The target is a DUF3850 domain-containing protein from Eubacteriales, possibly a single domain of the full protein. Its site combines strands near the C-terminus with a neighboring loop, offering charged side chains, hydrophobic patches and exposed backbone.

The target sequence is: MEIIGISYVTKNGKTNYTLEVADDFPHYFQNAEAGRYAVGKKSESIYVGSLDCSQLKVGMEIEIIYDRMCTLANGKTYQPIKRIEVLTK

The binder is an antibody Fv that starts as: VH: QVQLQESGPGLVKPSETLSLTCSISGVASSKAQRSWIRQSPGKGLEWIGYIQYKDRTNYNPSLKSRLTISVDTSKNQFSLKITSVTAADTAVYYCASRRLFVGFPEDYWGQGTPVTVSS VL: EIVLTQSPATLSVSPGGRASLSCRASQSIDNDLSWYQQKPGQAPRLVIYGASRRATDISPRFSGSRSGTDFNLTISRMQSGDFAVYFCQQDYTPAYTFGQGTKLEIK

Numbering is sequential along each chain; residues labeled heavy-chain or light-chain, and all replacements, belong to the antibody. Every structure and every effect on binding described here is a computed judgment, not a measurement.

In the starting model, heavy-chain CDR-H3 lies along the target's R83–V86 strand, while heavy-chain K31, K54 and R99 pair with target E63, E61 and E85. Light-chain D32, R53 and D91 pair with target K57, D52 and K89. Each candidate is built on and compared with the baseline, the best design so far.

The first candidate combines heavy-chain Y53N and F101W with light-chain D32S, and computed binding falls sharply. In the baseline, heavy-chain Y53 rests against target E61 and L87, heavy-chain F101 covers target R83 and E85, and light-chain D32 pairs with target K57. One ring is removed, another enlarged and a charge erased. No reliable complex emerges, and the damage cannot be apportioned.

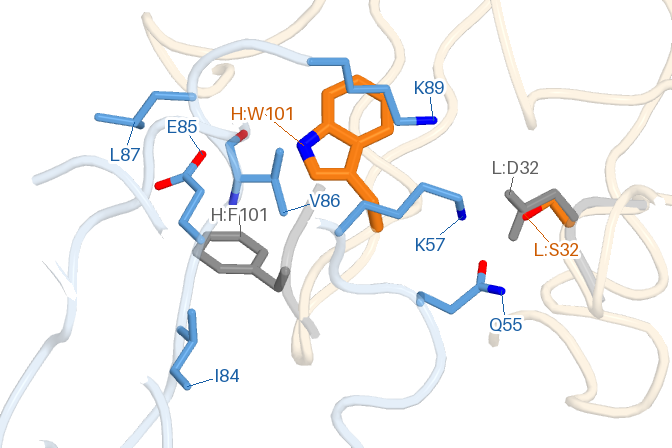
Heavy-chain F101W and light-chain D32S are overlaid on the earlier pose near target K57, E85 and V86, with old side chains gray, new ones orange and target residues blue. Dashes in these pictures mark polar contacts in a single prediction; the text follows the consensus of the predictions, so the two can differ.

Heavy-chain K31L, Y53H and K54E together are strongly disfavored by the calculation. The original lysines form salt bridges with target E63 and E61. Leucine cannot do so, glutamate would put like charge beside E61, and histidine offers target L87 a smaller ring. Any of these could explain why the antibody is no longer placed with confidence.

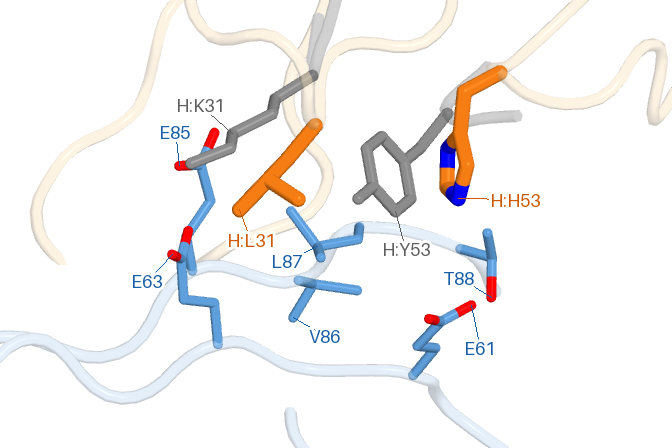
Heavy-chain Y53H and K31L are overlaid on the earlier pose near target E61, E63 and L87.

With heavy-chain R99K and F101I, the candidate underperforms badly in silico. Both original residues meet target E85, the arginine through a salt bridge. Lysine keeps the charge but lacks arginine's broad hydrogen-bonding group, while isoleucine stays hydrophobic without a flat face. The binding geometry becomes uncertain, suggesting that shape matters in at least one of these positions.

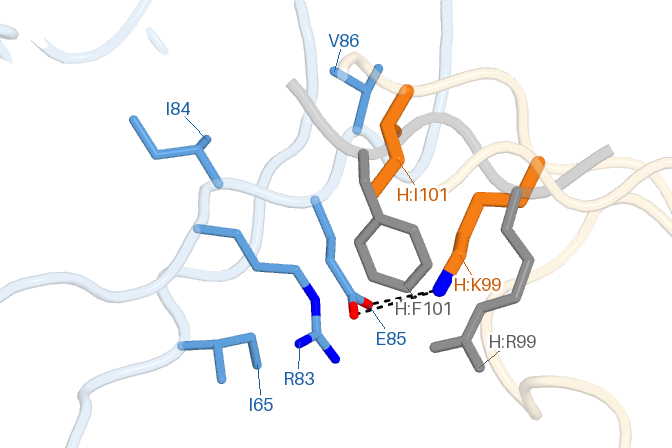
Heavy-chain F101I and R99K are shown near target R83, I84 and E85.

Pairing heavy-chain K31L with Y53K is predicted to be very harmful. The positive charge at position 31, partner to target E63, disappears, and another appears in place of the ring beside target E61 and L87. The model finds no convincing arrangement, so merely preserving the net charge seems insufficient.

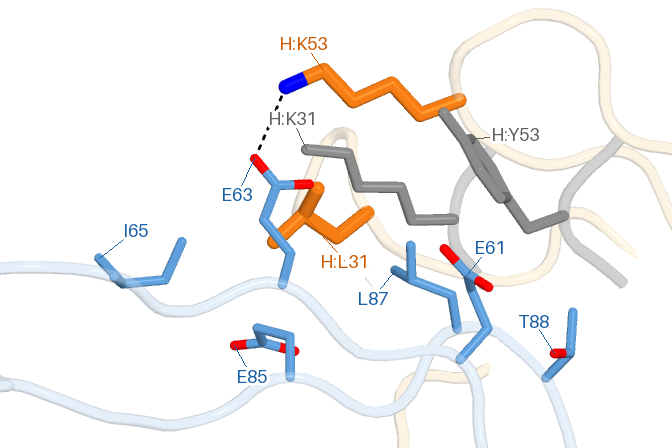
Heavy-chain K31L and Y53K are shown near target E61, E63 and L87.

Heavy-chain Y53S plus R99H sends computed binding far down and leaves the docking unresolved. Serine offers little of tyrosine's surface to target L87. Histidine, shorter than arginine and mostly neutral, is a poor substitute in a salt bridge with target E85. Either loss may be responsible.

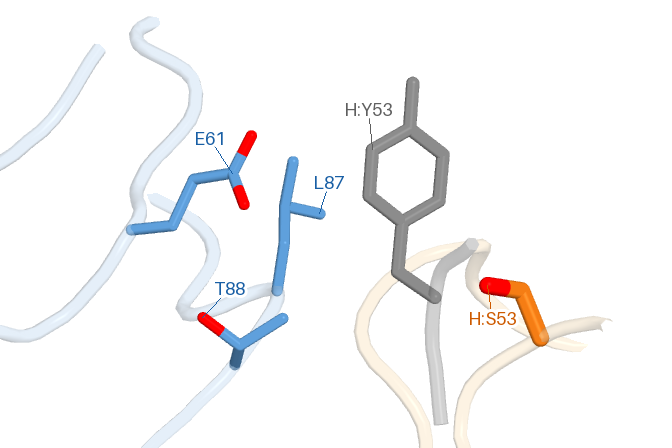
Heavy-chain Y53S is overlaid on the earlier pose near target E61, L87 and T88.

Heavy-chain F101Q, made alone, is heavily disfavored by the calculation. The phenylalanine lies against target R83 and E85, and with glutamine no dependable complex is predicted. Although these target residues are charged, their side chains have hydrocarbon stems, which probably suit a broad nonpolar ring better than a flexible amide.

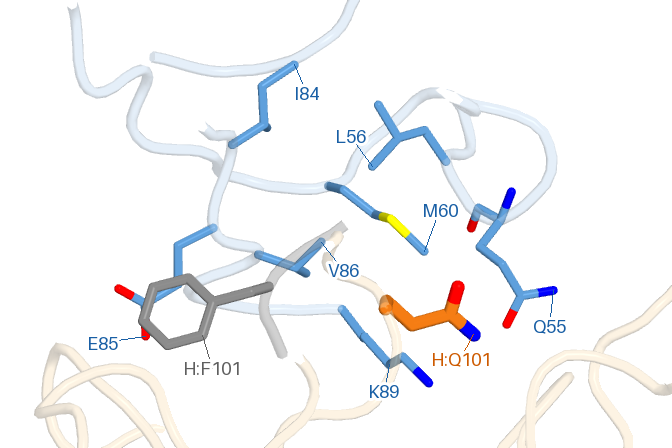
Heavy-chain F101Q is overlaid on the earlier pose near target I84, E85 and V86.

The single replacement heavy-chain R56L also underperforms by a wide margin in silico. This CDR-H2 arginine only grazes target T88, yet leucine leaves the antibody without a trustworthy placement. So faint a contact does not explain the result, though a hydrophobic group may be ill suited to the target's polar chain end.

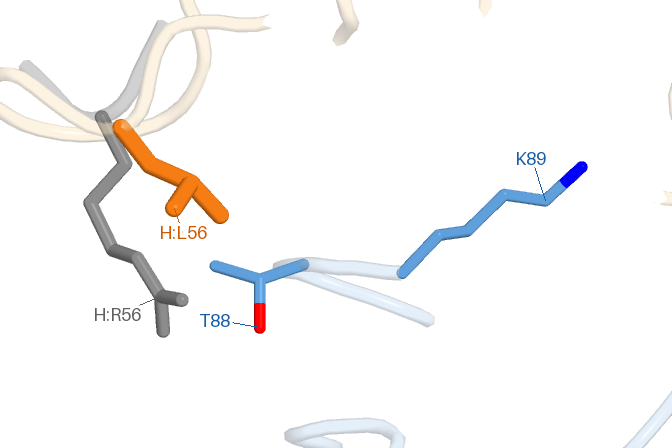
Heavy-chain R56L is overlaid on the earlier pose near target T88 and K89.

Heavy-chain R56K and F104Y, together with light-chain P94N, raise computed binding, and all three enter the baseline. The new lysine settles against target T88 and hydrogen-bonds to the backbone of K89. Heavy-chain Y104 skims target R83 as phenylalanine did, and light-chain N94 brushes K89, where proline had no lasting contact. Light-chain Y96 also gains a hydrogen bond to K89, and heavy-chain K31 reaches target E85. A closer hold on the target's terminus is a plausible cause, but no single replacement can be credited.

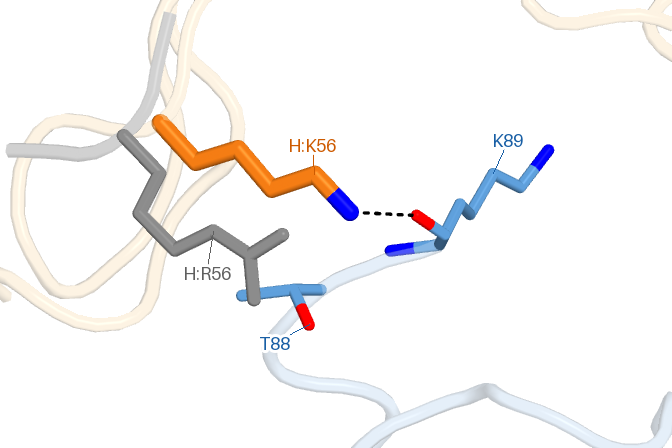
Heavy-chain R56K is shown beside target T88 and K89.

Heavy-chain R98Y is predicted to be harmless but no help, and is not kept. Neither side chain consistently touches the target, so this CDR-H3 position appears tolerant. Elsewhere, light-chain Y49 meets target Q55, while contacts lapse between heavy-chain K31 and target E85, heavy-chain K56 and target T88, and light-chain Y96 and target K89.

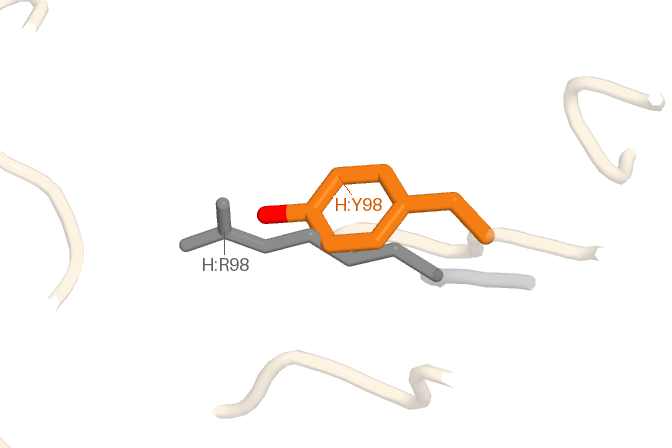
Heavy-chain R98Y is shown with no target residue close enough to draw.

The calculation disfavors heavy-chain Y53V combined with F101V. Valine 53 still touches target L87, and valine 101 retains target R83 but loses E85. Heavy-chain K31 also slips off E85, and heavy-chain Q52 loses its hydrogen bond to the target's K89 backbone. Small hydrophobic groups can evidently preserve the modeled pose in this background, but probably cover the strand less well than rings.

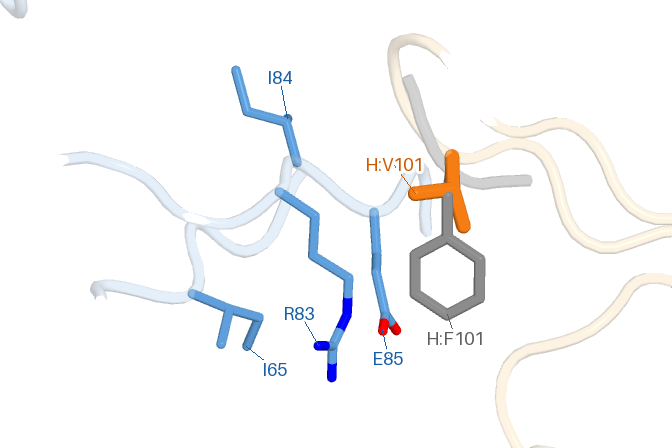
Heavy-chain F101V is shown near target R83, I84 and E85.

Heavy-chain K56Q with light-chain R53M leaves computed binding about level, and the baseline stands. Glutamine only brushes target T88 and drops the bond to K89, while methionine gives up the salt bridge with target D52. Heavy-chain Q52 and light-chain Y96 also lose hydrogen bonds to K89, though heavy-chain Y53 and L100 gain contact with T88 and K89, respectively. The lost interactions seem dispensable or compensated, and heavy-chain position 56 may need polarity more than charge.

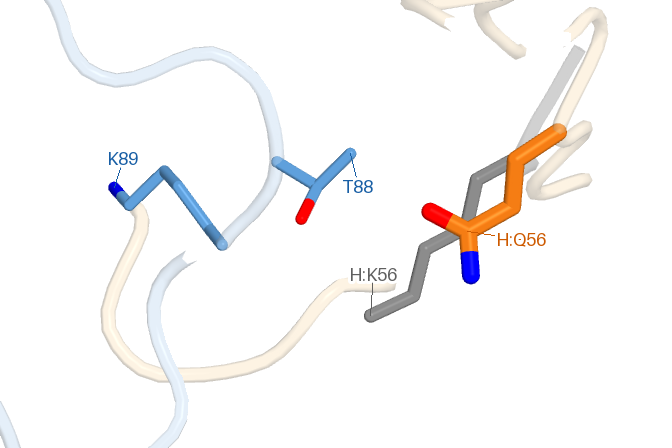
Heavy-chain K56Q is shown beside target T88 and K89.

Heavy-chain Y53I and V102R together are predicted to do severe harm, and no credible complex remains. The baseline valine nestles among target L51, D52, C53, L56 and I84, and its backbone hydrogen-bonds to that of I84. A long, charged arginine probably fits this largely hydrophobic niche poorly, despite D52. Losing the tyrosine ring over target L87 may also contribute.

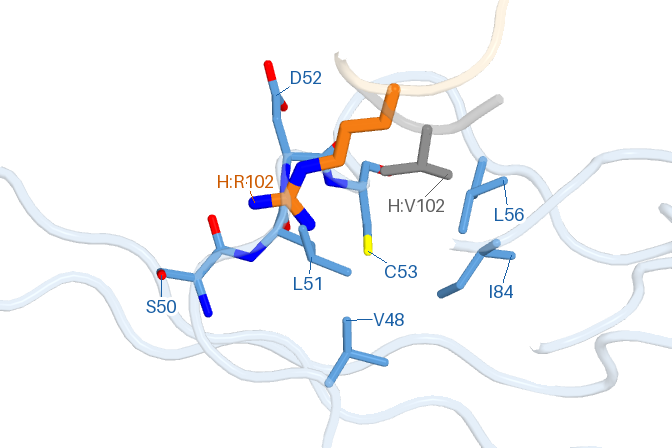
Heavy-chain V102R is overlaid on the earlier pose near target L51, D52, L56 and I84.

After heavy-chain K31I alone, computed binding drops steeply. Isoleucine keeps the contacts with target E85 and L87, and heavy-chain Y53 even gains one with target T88, but the salt bridge to target E63 is gone. This points to the lysine's charge as its main contribution, consistent with both earlier candidates containing K31L.

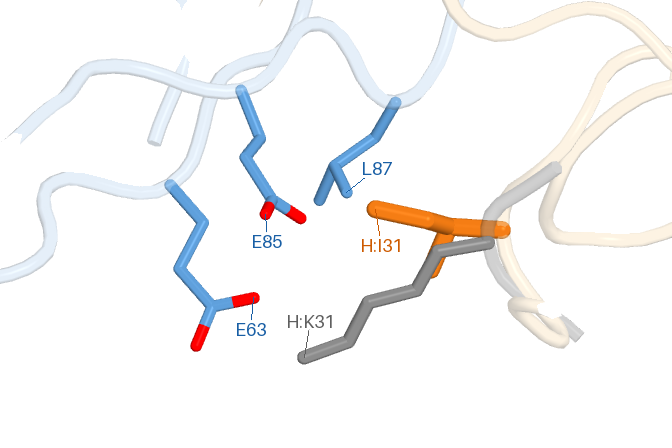
Heavy-chain K31I is shown near target E63, E85 and L87.

A candidate carrying heavy-chain A28S and light-chain A55L outperforms the baseline in silico, and both replacements are carried forward. Neither position, in CDR-H1 and CDR-L2 respectively, has a persistent target contact before or after, and heavy-chain K31 loses its contact with target E85. The contacts do not explain the gain, which might reflect better-supported loops.

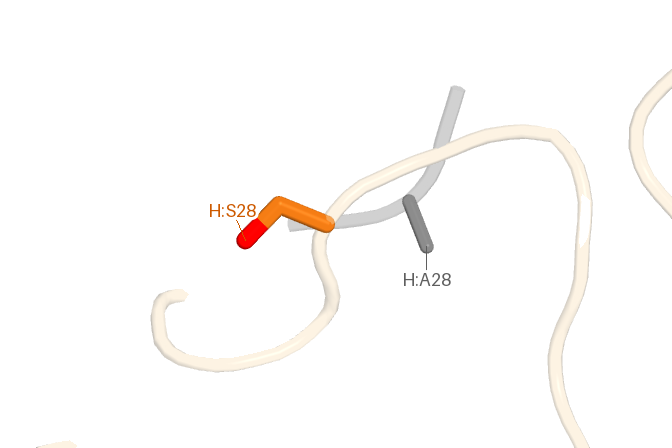
Heavy-chain A28S is shown with no target residue within drawing range.

Light-chain D30E makes no appreciable difference to predicted binding and is set aside. The longer glutamate turns a glancing contact with target K57 into a salt bridge. Light-chain D32 is already a partner for that lysine, so another exposed ion pair may add little.

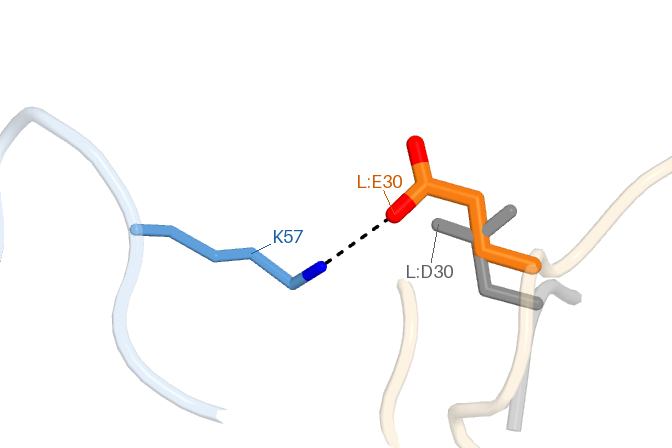
Light-chain D30E is shown beside target K57.

Heavy-chain P105V is favored by the calculation and joins the baseline. Neither proline nor valine stays in contact with the target. Removing proline's backbone constraint may help CDR-H3 present its binding residues, although the contacts give no direct evidence of this.

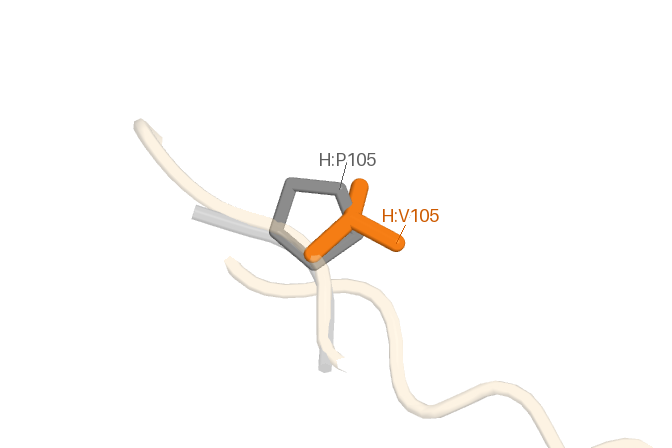
Heavy-chain P105V is shown with no target residue near enough to appear.

Heavy-chain F101T and V102I with light-chain D91K lower computed binding. The antibody also adopts a different pose. Threonine 101 leaves target R83 and E85 to graze M1, D23 and P26, and isoleucine 102 abandons the L56 and I84 niche for target M1, V21–D23 and K42–E44. Light-chain position 91 loses its salt bridge and backbone hydrogen bond to target K89 and finds no stable partner. Charge repulsion, loss of the ring or crowding of the niche could each drive the move.

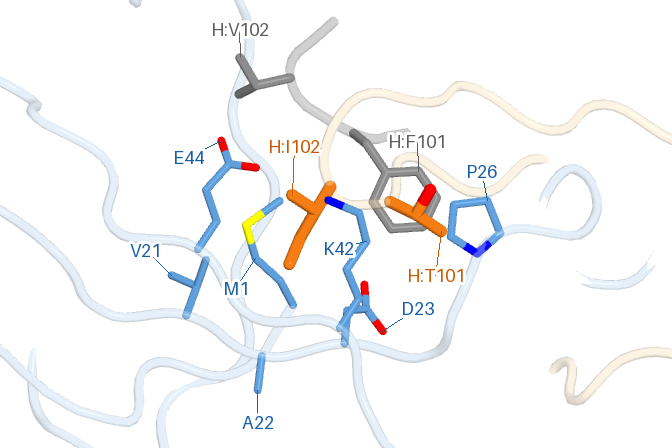
Heavy-chain V102I and F101T are shown near target M1, V21, D23 and K42, with the old binder overlaid on the new pose.

The best design overall carries heavy-chain A28S, R56K, F104Y and P105V with light-chain A55L and P94N. It far outperforms the start in silico, and its interface is modeled with confidence.

Its sequence is: VH: QVQLQESGPGLVKPSETLSLTCSISGVSSSKAQRSWIRQSPGKGLEWIGYIQYKDKTNYNPSLKSRLTISVDTSKNQFSLKITSVTAADTAVYYCASRRLFVGYVEDYWGQGTPVTVSS VL: EIVLTQSPATLSVSPGGRASLSCRASQSIDNDLSWYQQKPGQAPRLVIYGASRRLTDISPRFSGSRSGTDFNLTISRMQSGDFAVYFCQQDYTNAYTFGQGTKLEIK

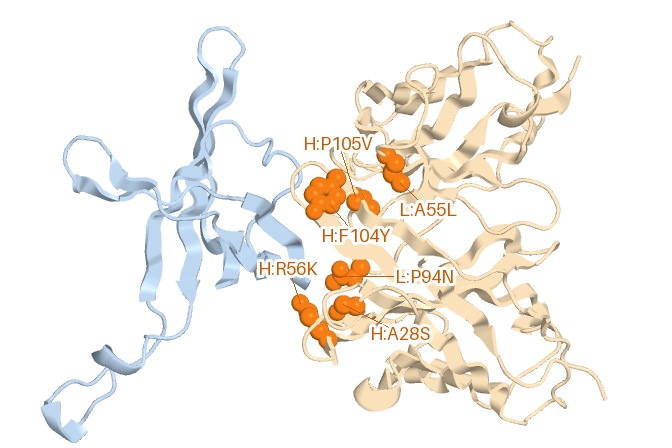
The final complex is shown with the target pale blue, the binder pale orange and side chains that differ from the start as orange spheres.

The predictions favor a binder that pairs with the target's strand, using the backbone of heavy-chain L100 and V102 against target V86 and I84, with a compact hydrophobic side chain at 102 beside target L51 and L56. The clearest side-chain preferences are a positive charge at heavy-chain 31 for target E63 and phenylalanine at heavy-chain 101 over target R83 and E85. Heavy-chain 56 suits a polar residue near the target's terminus, with lysine in the best design.

Heavy-chain Y53 over target L87, heavy-chain K54 and R99 opposite target E61 and E85, and light-chain D32 and D91 opposite target K57 and K89 also appear worth keeping, though none is tested alone. The calculations argue against hydrophobic replacements at heavy-chain 31 or 56, small or polar substitutes for the rings, a bulky charge at heavy-chain 102, and like charges facing each other. Salt bridges from light-chain 30 and 53 seem to matter less, and with the core intact, predicted gains can come from loop positions that make no lasting contact with the target.